# Side-chain chemistry at the interface of a minibinder and a J517_1871 family lipoprotein

A site that mixes aromatic rings and methionines with charged groups poses a chemical problem: a binder must cover the greasy surface without stranding the charges. The site here belongs to a J517_1871 family lipoprotein from the Stutzerimonas stutzeri group, and the binder is a helical protein of 64 residues. All structures and binding outcomes below are computed predictions, with no measurements behind them.

Target sequence: MRALNGFSAVLLAGSLTACGSHDMYSDMRHNDFPNIRAVAPPAAMVGTWTGSMGPYLATLRLEPSGSGLLCSSWNGRDTVARAKYDGQQIRAQDGSRLDVVRIDSDAMEVSAPYYGGADYMLRRDDALGEAAIYCAQQLK

Starting binder: MEEAKATARKIARKRLSGEELESFERWISSVDNKGDLFWGLYFFPVKAGVLTEEEFEELVRLLN

The two are predicted to dock like this:
């Protein structure tokens, strides 16, 4: 509802487009998560997935509906956000976007599409045995 | 990218100690591209509470 993100369109019209890299954080903060429609993912994507994403251990749960949770942990500092699969990307409530590059029965490779992208491998973890303690508790 | 890493280390050394600081230092020393650096640093203000939003915005400016 707050079409201050239409402001983002105004920024594009009224400013240098500027520094696309410069604006990435602003774009993430102005995401419209409530209005993203979750769609059913391929069956292979449904379940729970854990792996390292840069400095932290992440656990993603996707439901058949396409709704889910993304939980991240670093040295006991934890966060969890709602997630949705939109037919192309996993979109998290914190503004994160992950492209699904490849999916097997036991592995999901994702790409964070910022600054040319960064790729991460998640492994199926339906028992939450590899998840950080907080994330195992939250994603049960 | 090196200016952003140096600034991030400076902030981390003020905020973290012991095992947390060692973990941060190992990670940031291993980073060799802007995407991985941005993604990892994004965690700290939004997900971990180690950086303020203003500090993260400065780091993003330095990545450019």

Each mutant is compared with the parent, the best design up to that point. Mutated residues are always the binder's, and the partners named for them are the target's.

## Helix 3 and the target's tyrosines

The first mutant combines F38R, E53D and L63N. F38, in helix 3, rests against target M28, Y114 and Y115; in helix 4, E53 pairs with R29 and L63 meets Y115. The mutant is predicted to perform far worse than the parent and has no reliable bound structure. Replacing two hydrophobic contacts with polar groups is a plausible cause.

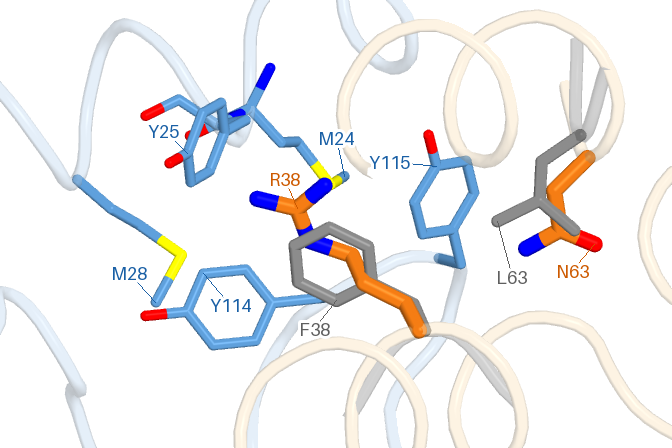
F38R and L63N, overlaid on the parent's pose near target M28, Y114 and Y115, with old side chains gray, new ones orange and target residues blue. These views use one predicted model apiece and draw its polar contacts as dashes; some don't hold up in repeat predictions, and the text doesn't count them.

G35D alters a helix 3 glycine that grazes target Y114, Y115, G117 and A118, while F38L and E53D revisit the same ring and salt bridge. Predicted affinity falls sharply, and the binder's placement is uncertain. Aspartate may crowd the target, though either companion could also be responsible.

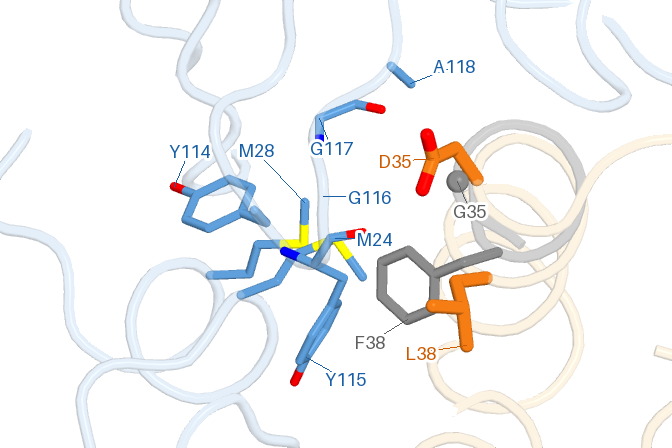
G35D and F38L beside target M28, Y114, Y115 and G117.

G35V accompanies Y42I, which removes a helix 3 tyrosine that contacts target Y25 and M28 and hydrogen-bonds to the D94 backbone. The pair makes a much poorer predicted binder, with no dependable pose. Both new residues are β-branched, which helices tolerate poorly, and valine may not fit where glycine did.

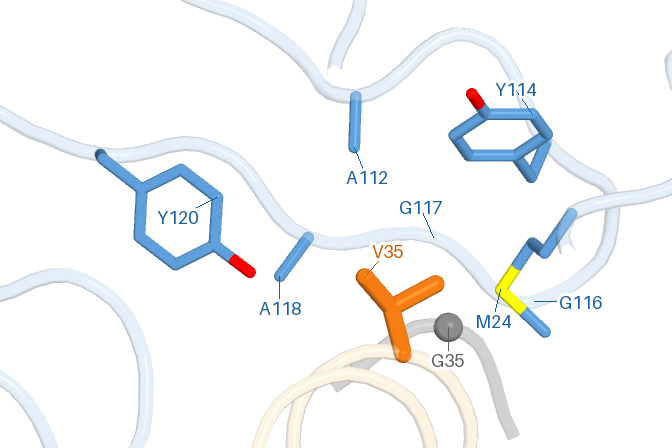
G35V near target Y114, G117 and A118.

Y42W enlarges that same tyrosine, and N64D changes the terminal residue, which brushes target S21, H22 and Y115. When both enter the parent, predicted binding improves, and they are carried forward. W42 lies against M28 and D94, and D64 hydrogen-bonds to Y115. The broader ring, the new bond or both may account for the gain.

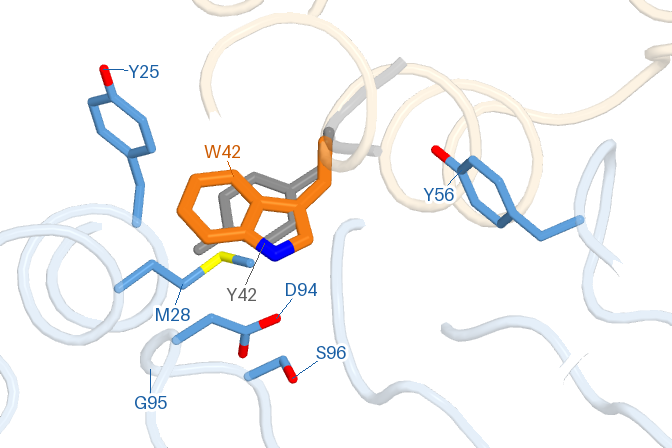
Y42W among target Y25, M28 and D94.

G35I is paired with G40V, at another helix 3 glycine, which lightly touches target P55. After these mutations the binder likely binds far more loosely, and no clear complex emerges. Every replacement of G35 has accompanied a large loss, suggesting that space there is scarce, although none is tested alone.

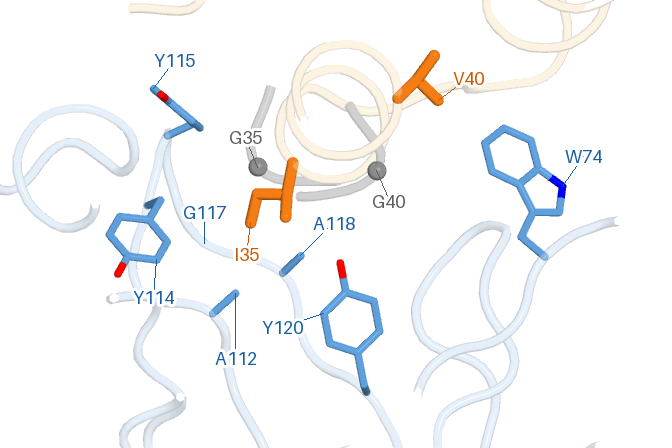
G35I and G40V with target W74, Y114 and Y115.

## The edges of the interface

S23D replaces a helix 2 serine that hydrogen-bonds to target W74 and N75 and sits against the W74 side of the site; G49V replaces a loop glycine skimming R77. The computed verdict is greatly reduced binding, without a credible pose. Aspartate cannot donate hydrogen bonds as serine does, and valine may strain the loop.

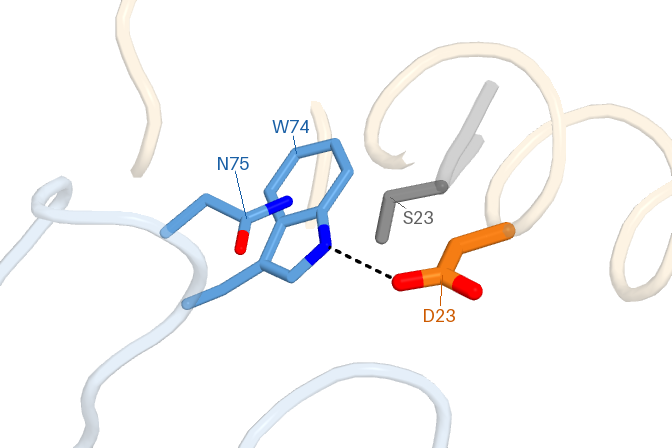
S23D beside target W74 and N75.

S23T, K47W and F56N alter that serine, a helix 3 lysine against target T79, and a helix 4 ring against Y25. This mutant is expected to perform far worse than the parent, and its position on the target is unresolved. Threonine keeps the hydroxyl, so its added bulk or the two more drastic mutations may be at fault.

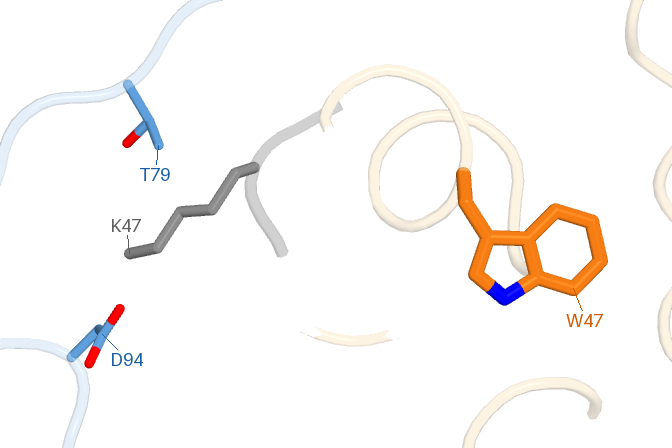
K47W, overlaid on the parent's pose near target T79 and D94.

The next mutant carries K34I, F43M and E57Q. In helix 3, K34 touches target Y115 and F43 nestles among Y56, S72 and W74; in helix 4, E57 meets Y25 and now pairs with R29. Modelled affinity is much reduced. I34 and Q57 keep their tyrosine contacts, but the salt bridge disappears, and M43 retains only Y56, adding a backbone hydrogen bond to it. Lost aromatic packing and lost charge pairing probably both contribute.

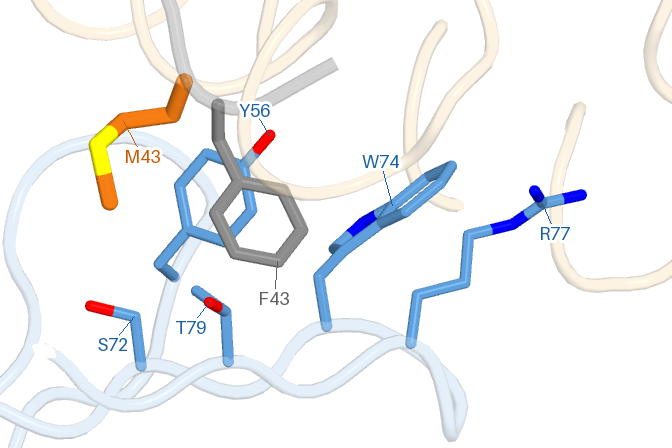
F43M near target Y56, S72 and W74.

## The helix 3 pocket and the helix 4 flank

W39L shrinks a helix 3 tryptophan lodged among target M53, Y56, S96, L98, A112, Y114 and Y120, while L41I changes a nearby residue without a lasting partner. The result is a far poorer predicted binder that cannot be placed with confidence. Leucine probably leaves much of this pocket empty.

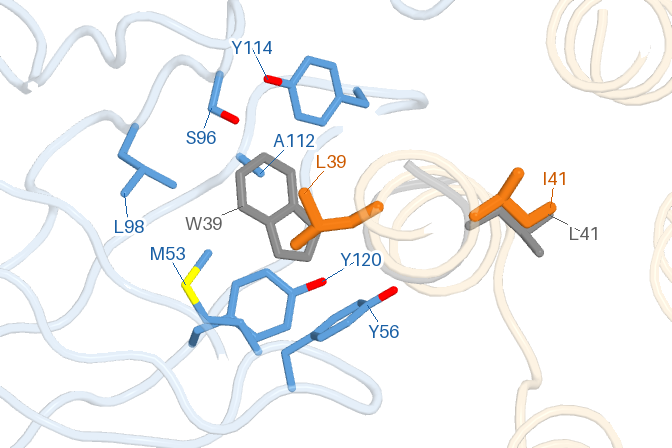
W39L and L41I with target M53, L98, Y114 and Y120.

K14E reverses a helix 1 charge away from the interface, and E57Y replaces the glutamate contacting target Y25 and R29. With these mutations, modelled binding improves, and this mutant becomes the parent. Y57 lies against both Y25 and R29, as suits a ring able to stack with aromatic and guanidinium groups. E14 makes no steady contact, but an indirect contribution remains possible.

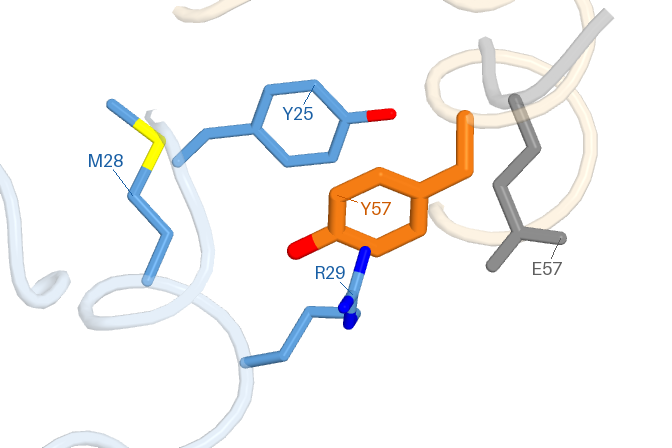
E57Y beside target Y25, M28 and R29.

Y57E takes that ring away from target Y25 and R29, together with K5M, off the interface in helix 1, and N33K, in a loop grazing G117. The binder is now predicted to bind more loosely. M5 and K33 find no new partners, and E57 reaches Y25 but not R29. That missing contact may matter, even though binder W42 gains Y25 and binder D64 bonds to S21.

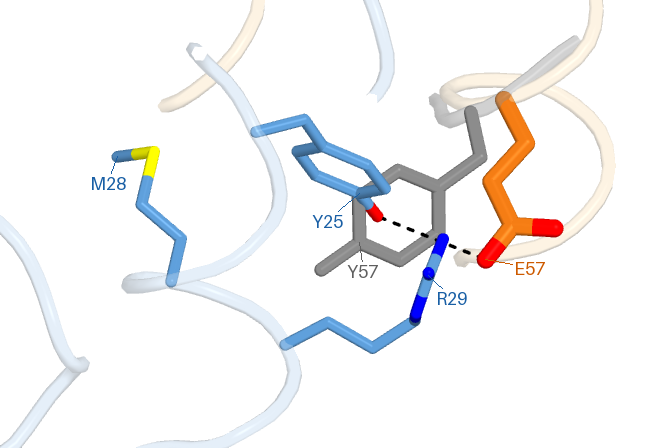
Y57E near target Y25, M28 and R29.

D36E, W39H and Y57E alter a helix 3 aspartate hydrogen-bonded to target Y120, the pocket tryptophan and the same tyrosine. The predicted verdict is severely reduced binding. E36 loses its bond and E57 again misses R29. H39 bonds to Y120 but no longer reaches M53, S96 or L98, suggesting an underfilled pocket. The backbone hydrogen bond between binder G35 and target Y115 also disappears.

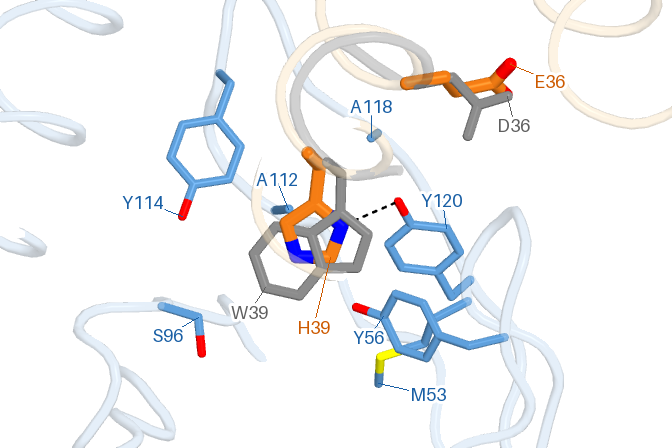
W39H and D36E among target M53, Y114, A118 and Y120.

W39Y puts another ring in the pocket, and F44Y adds a hydroxyl to a helix 3 residue resting on target P55 and W74. The mutant performs far worse than the parent in the prediction. Y39 gains Y56 but loses L98 and Y114, Y44 trades P55 for Y56, and the G35 backbone bond is absent. Aromatic character alone seems insufficient to replace the indole.

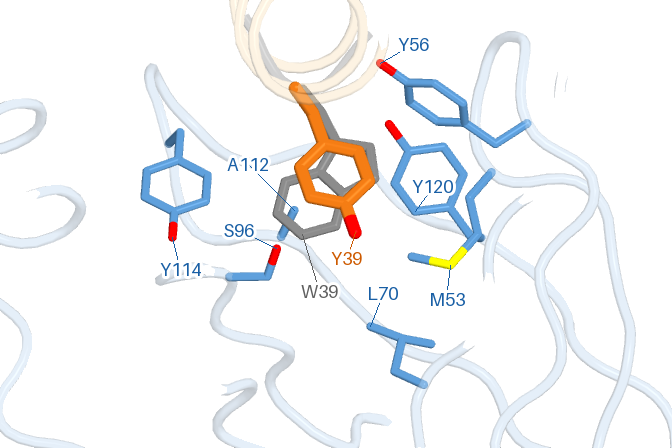
W39Y among target M53, Y56, Y114 and Y120.

W39L returns to the pocket, this time with A8L, a helix 1 mutation outside the interface. Expected affinity drops steeply, and no trustworthy pose is found. Two similar losses with different companions point to the removal of tryptophan as the cause.

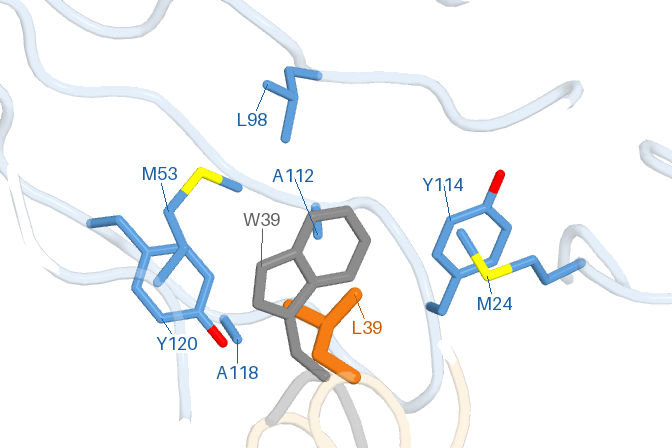
W39L near target M53, L98, Y114 and Y120.

## The faces around target M28 and D94

F38I and F44Y change the rings facing target M28, Y114 and Y115 and target P55 and W74, respectively. A48M enlarges a helix 3 alanine that touches R77 and bonds to it through the backbone. Together they make a much poorer predicted binder, with no settled orientation. Lost packing or crowding could explain this, but the effects cannot be separated.

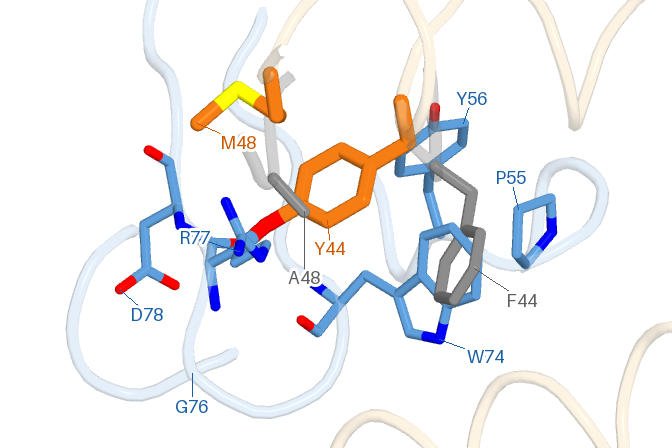
F44Y and A48M near target P55, W74 and R77.

W42F, K47E and Y57E come next. W42 contacts target M28 and now hydrogen-bonds to D94, K47 touches T79 and pairs with D94, and Y57 covers Y25 and R29. Once they are introduced, predicted binding declines greatly. F42 meets Y25 and M28 but cannot donate a hydrogen bond, and E57 keeps only Y25. E47 pairs with R29 yet sits close to D94, so repulsion likely compounds the loss of D94's partners.

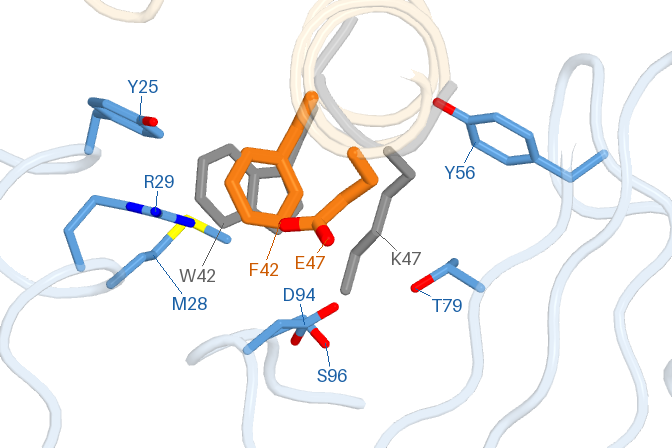
W42F and K47E around target M28, R29 and D94.

S23V removes the hydroxyl from the serine bonded to target W74 and N75, and F38W enlarges the ring against M28, Y114 and Y115. The binder likely binds much more loosely, and its pose is indeterminate. Lost hydrogen bonding or an oversized ring could each be responsible.

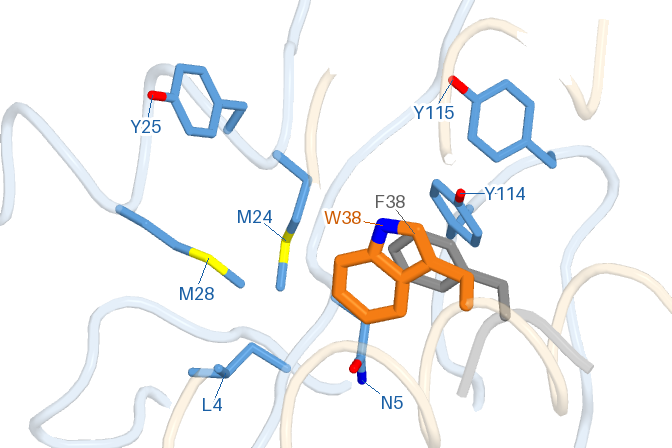
F38W beside target M28, Y114 and Y115.

F38V and Y57I put branched aliphatic groups in place of that phenylalanine and the tyrosine on target Y25 and R29. The modelled verdict is reduced binding, a smaller loss than in the other F38 mutants. V38 keeps Y115 but loses M28 and Y114, while I57 keeps only Y25. Binder V38, W42 and F56 all gain target M24, which may partly compensate.

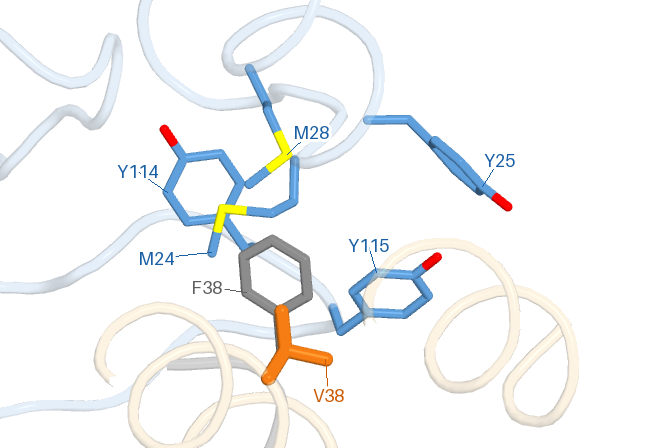
F38V near target M24, M28 and Y115.

P45Y and V46S change helix 3 residues with no steady partners, and Y57E again replaces the ring on target Y25 and R29. This mutant is predicted to perform better than the parent and is retained. Y45 stays off the target, S46 brushes D94, and E57 this time forms a salt bridge with R29. Binder F43 gains P55, while binder L16 and K34 lose their contacts. Since Y57E also appears in weaker mutants, the companions probably matter; removing proline may regularize the helix, though the contacts do not establish this.

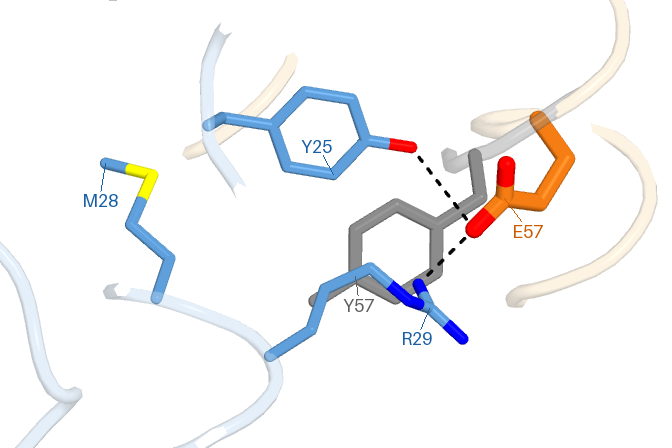
Y57E with target Y25, M28 and R29.

## The interface as a whole

This last mutant is the best design, predicted to bind far better than the start and with a confidently modelled interface. It carries K14E, Y42W, P45Y, V46S and N64D.

Final binder: MEEAKATARKIARERLSGEELESFERWISSVDNKGDLFWGLWFFYSKAGVLTEEEFEELVRLLD

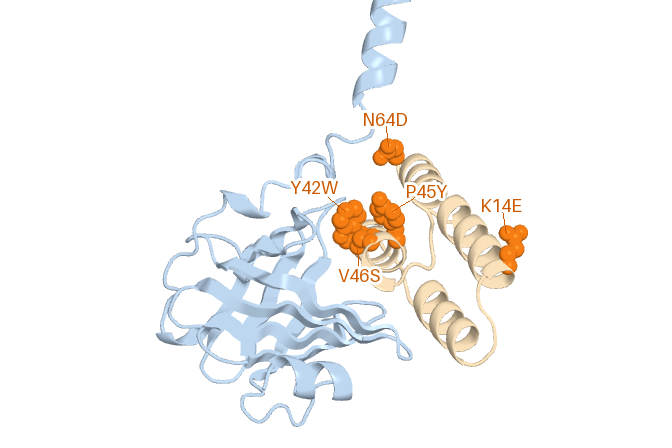
The final complex, with the target pale blue, the binder pale orange and side chains that differ from the start as orange spheres.

The predictions favor an aromatic face on the binder's helix 3. W39 has the strongest support, filling the pocket formed by target M53, L98, A112, Y114 and Y120. Around it, F38 covers M28, Y114 and Y115, F43 and F44 cover P55 and W74, and W42 spans M28 and D94. Glycine at binder position 35 appears to allow close backbone contact with target Y115.

At the rim, the favored binder residues are S23 for target W74 and N75, D36 for Y120, K47 for D94 and D64 for Y115. Binder position 57 fares best when it engages target R29, through either a ring or a salt bridge. Because every mutant carries several mutations, these preferences remain inferences, but the predictions disfavor smaller residues at binder position 39, added bulk at 35, replacing F38 or S23, and placing an acid beside target D94.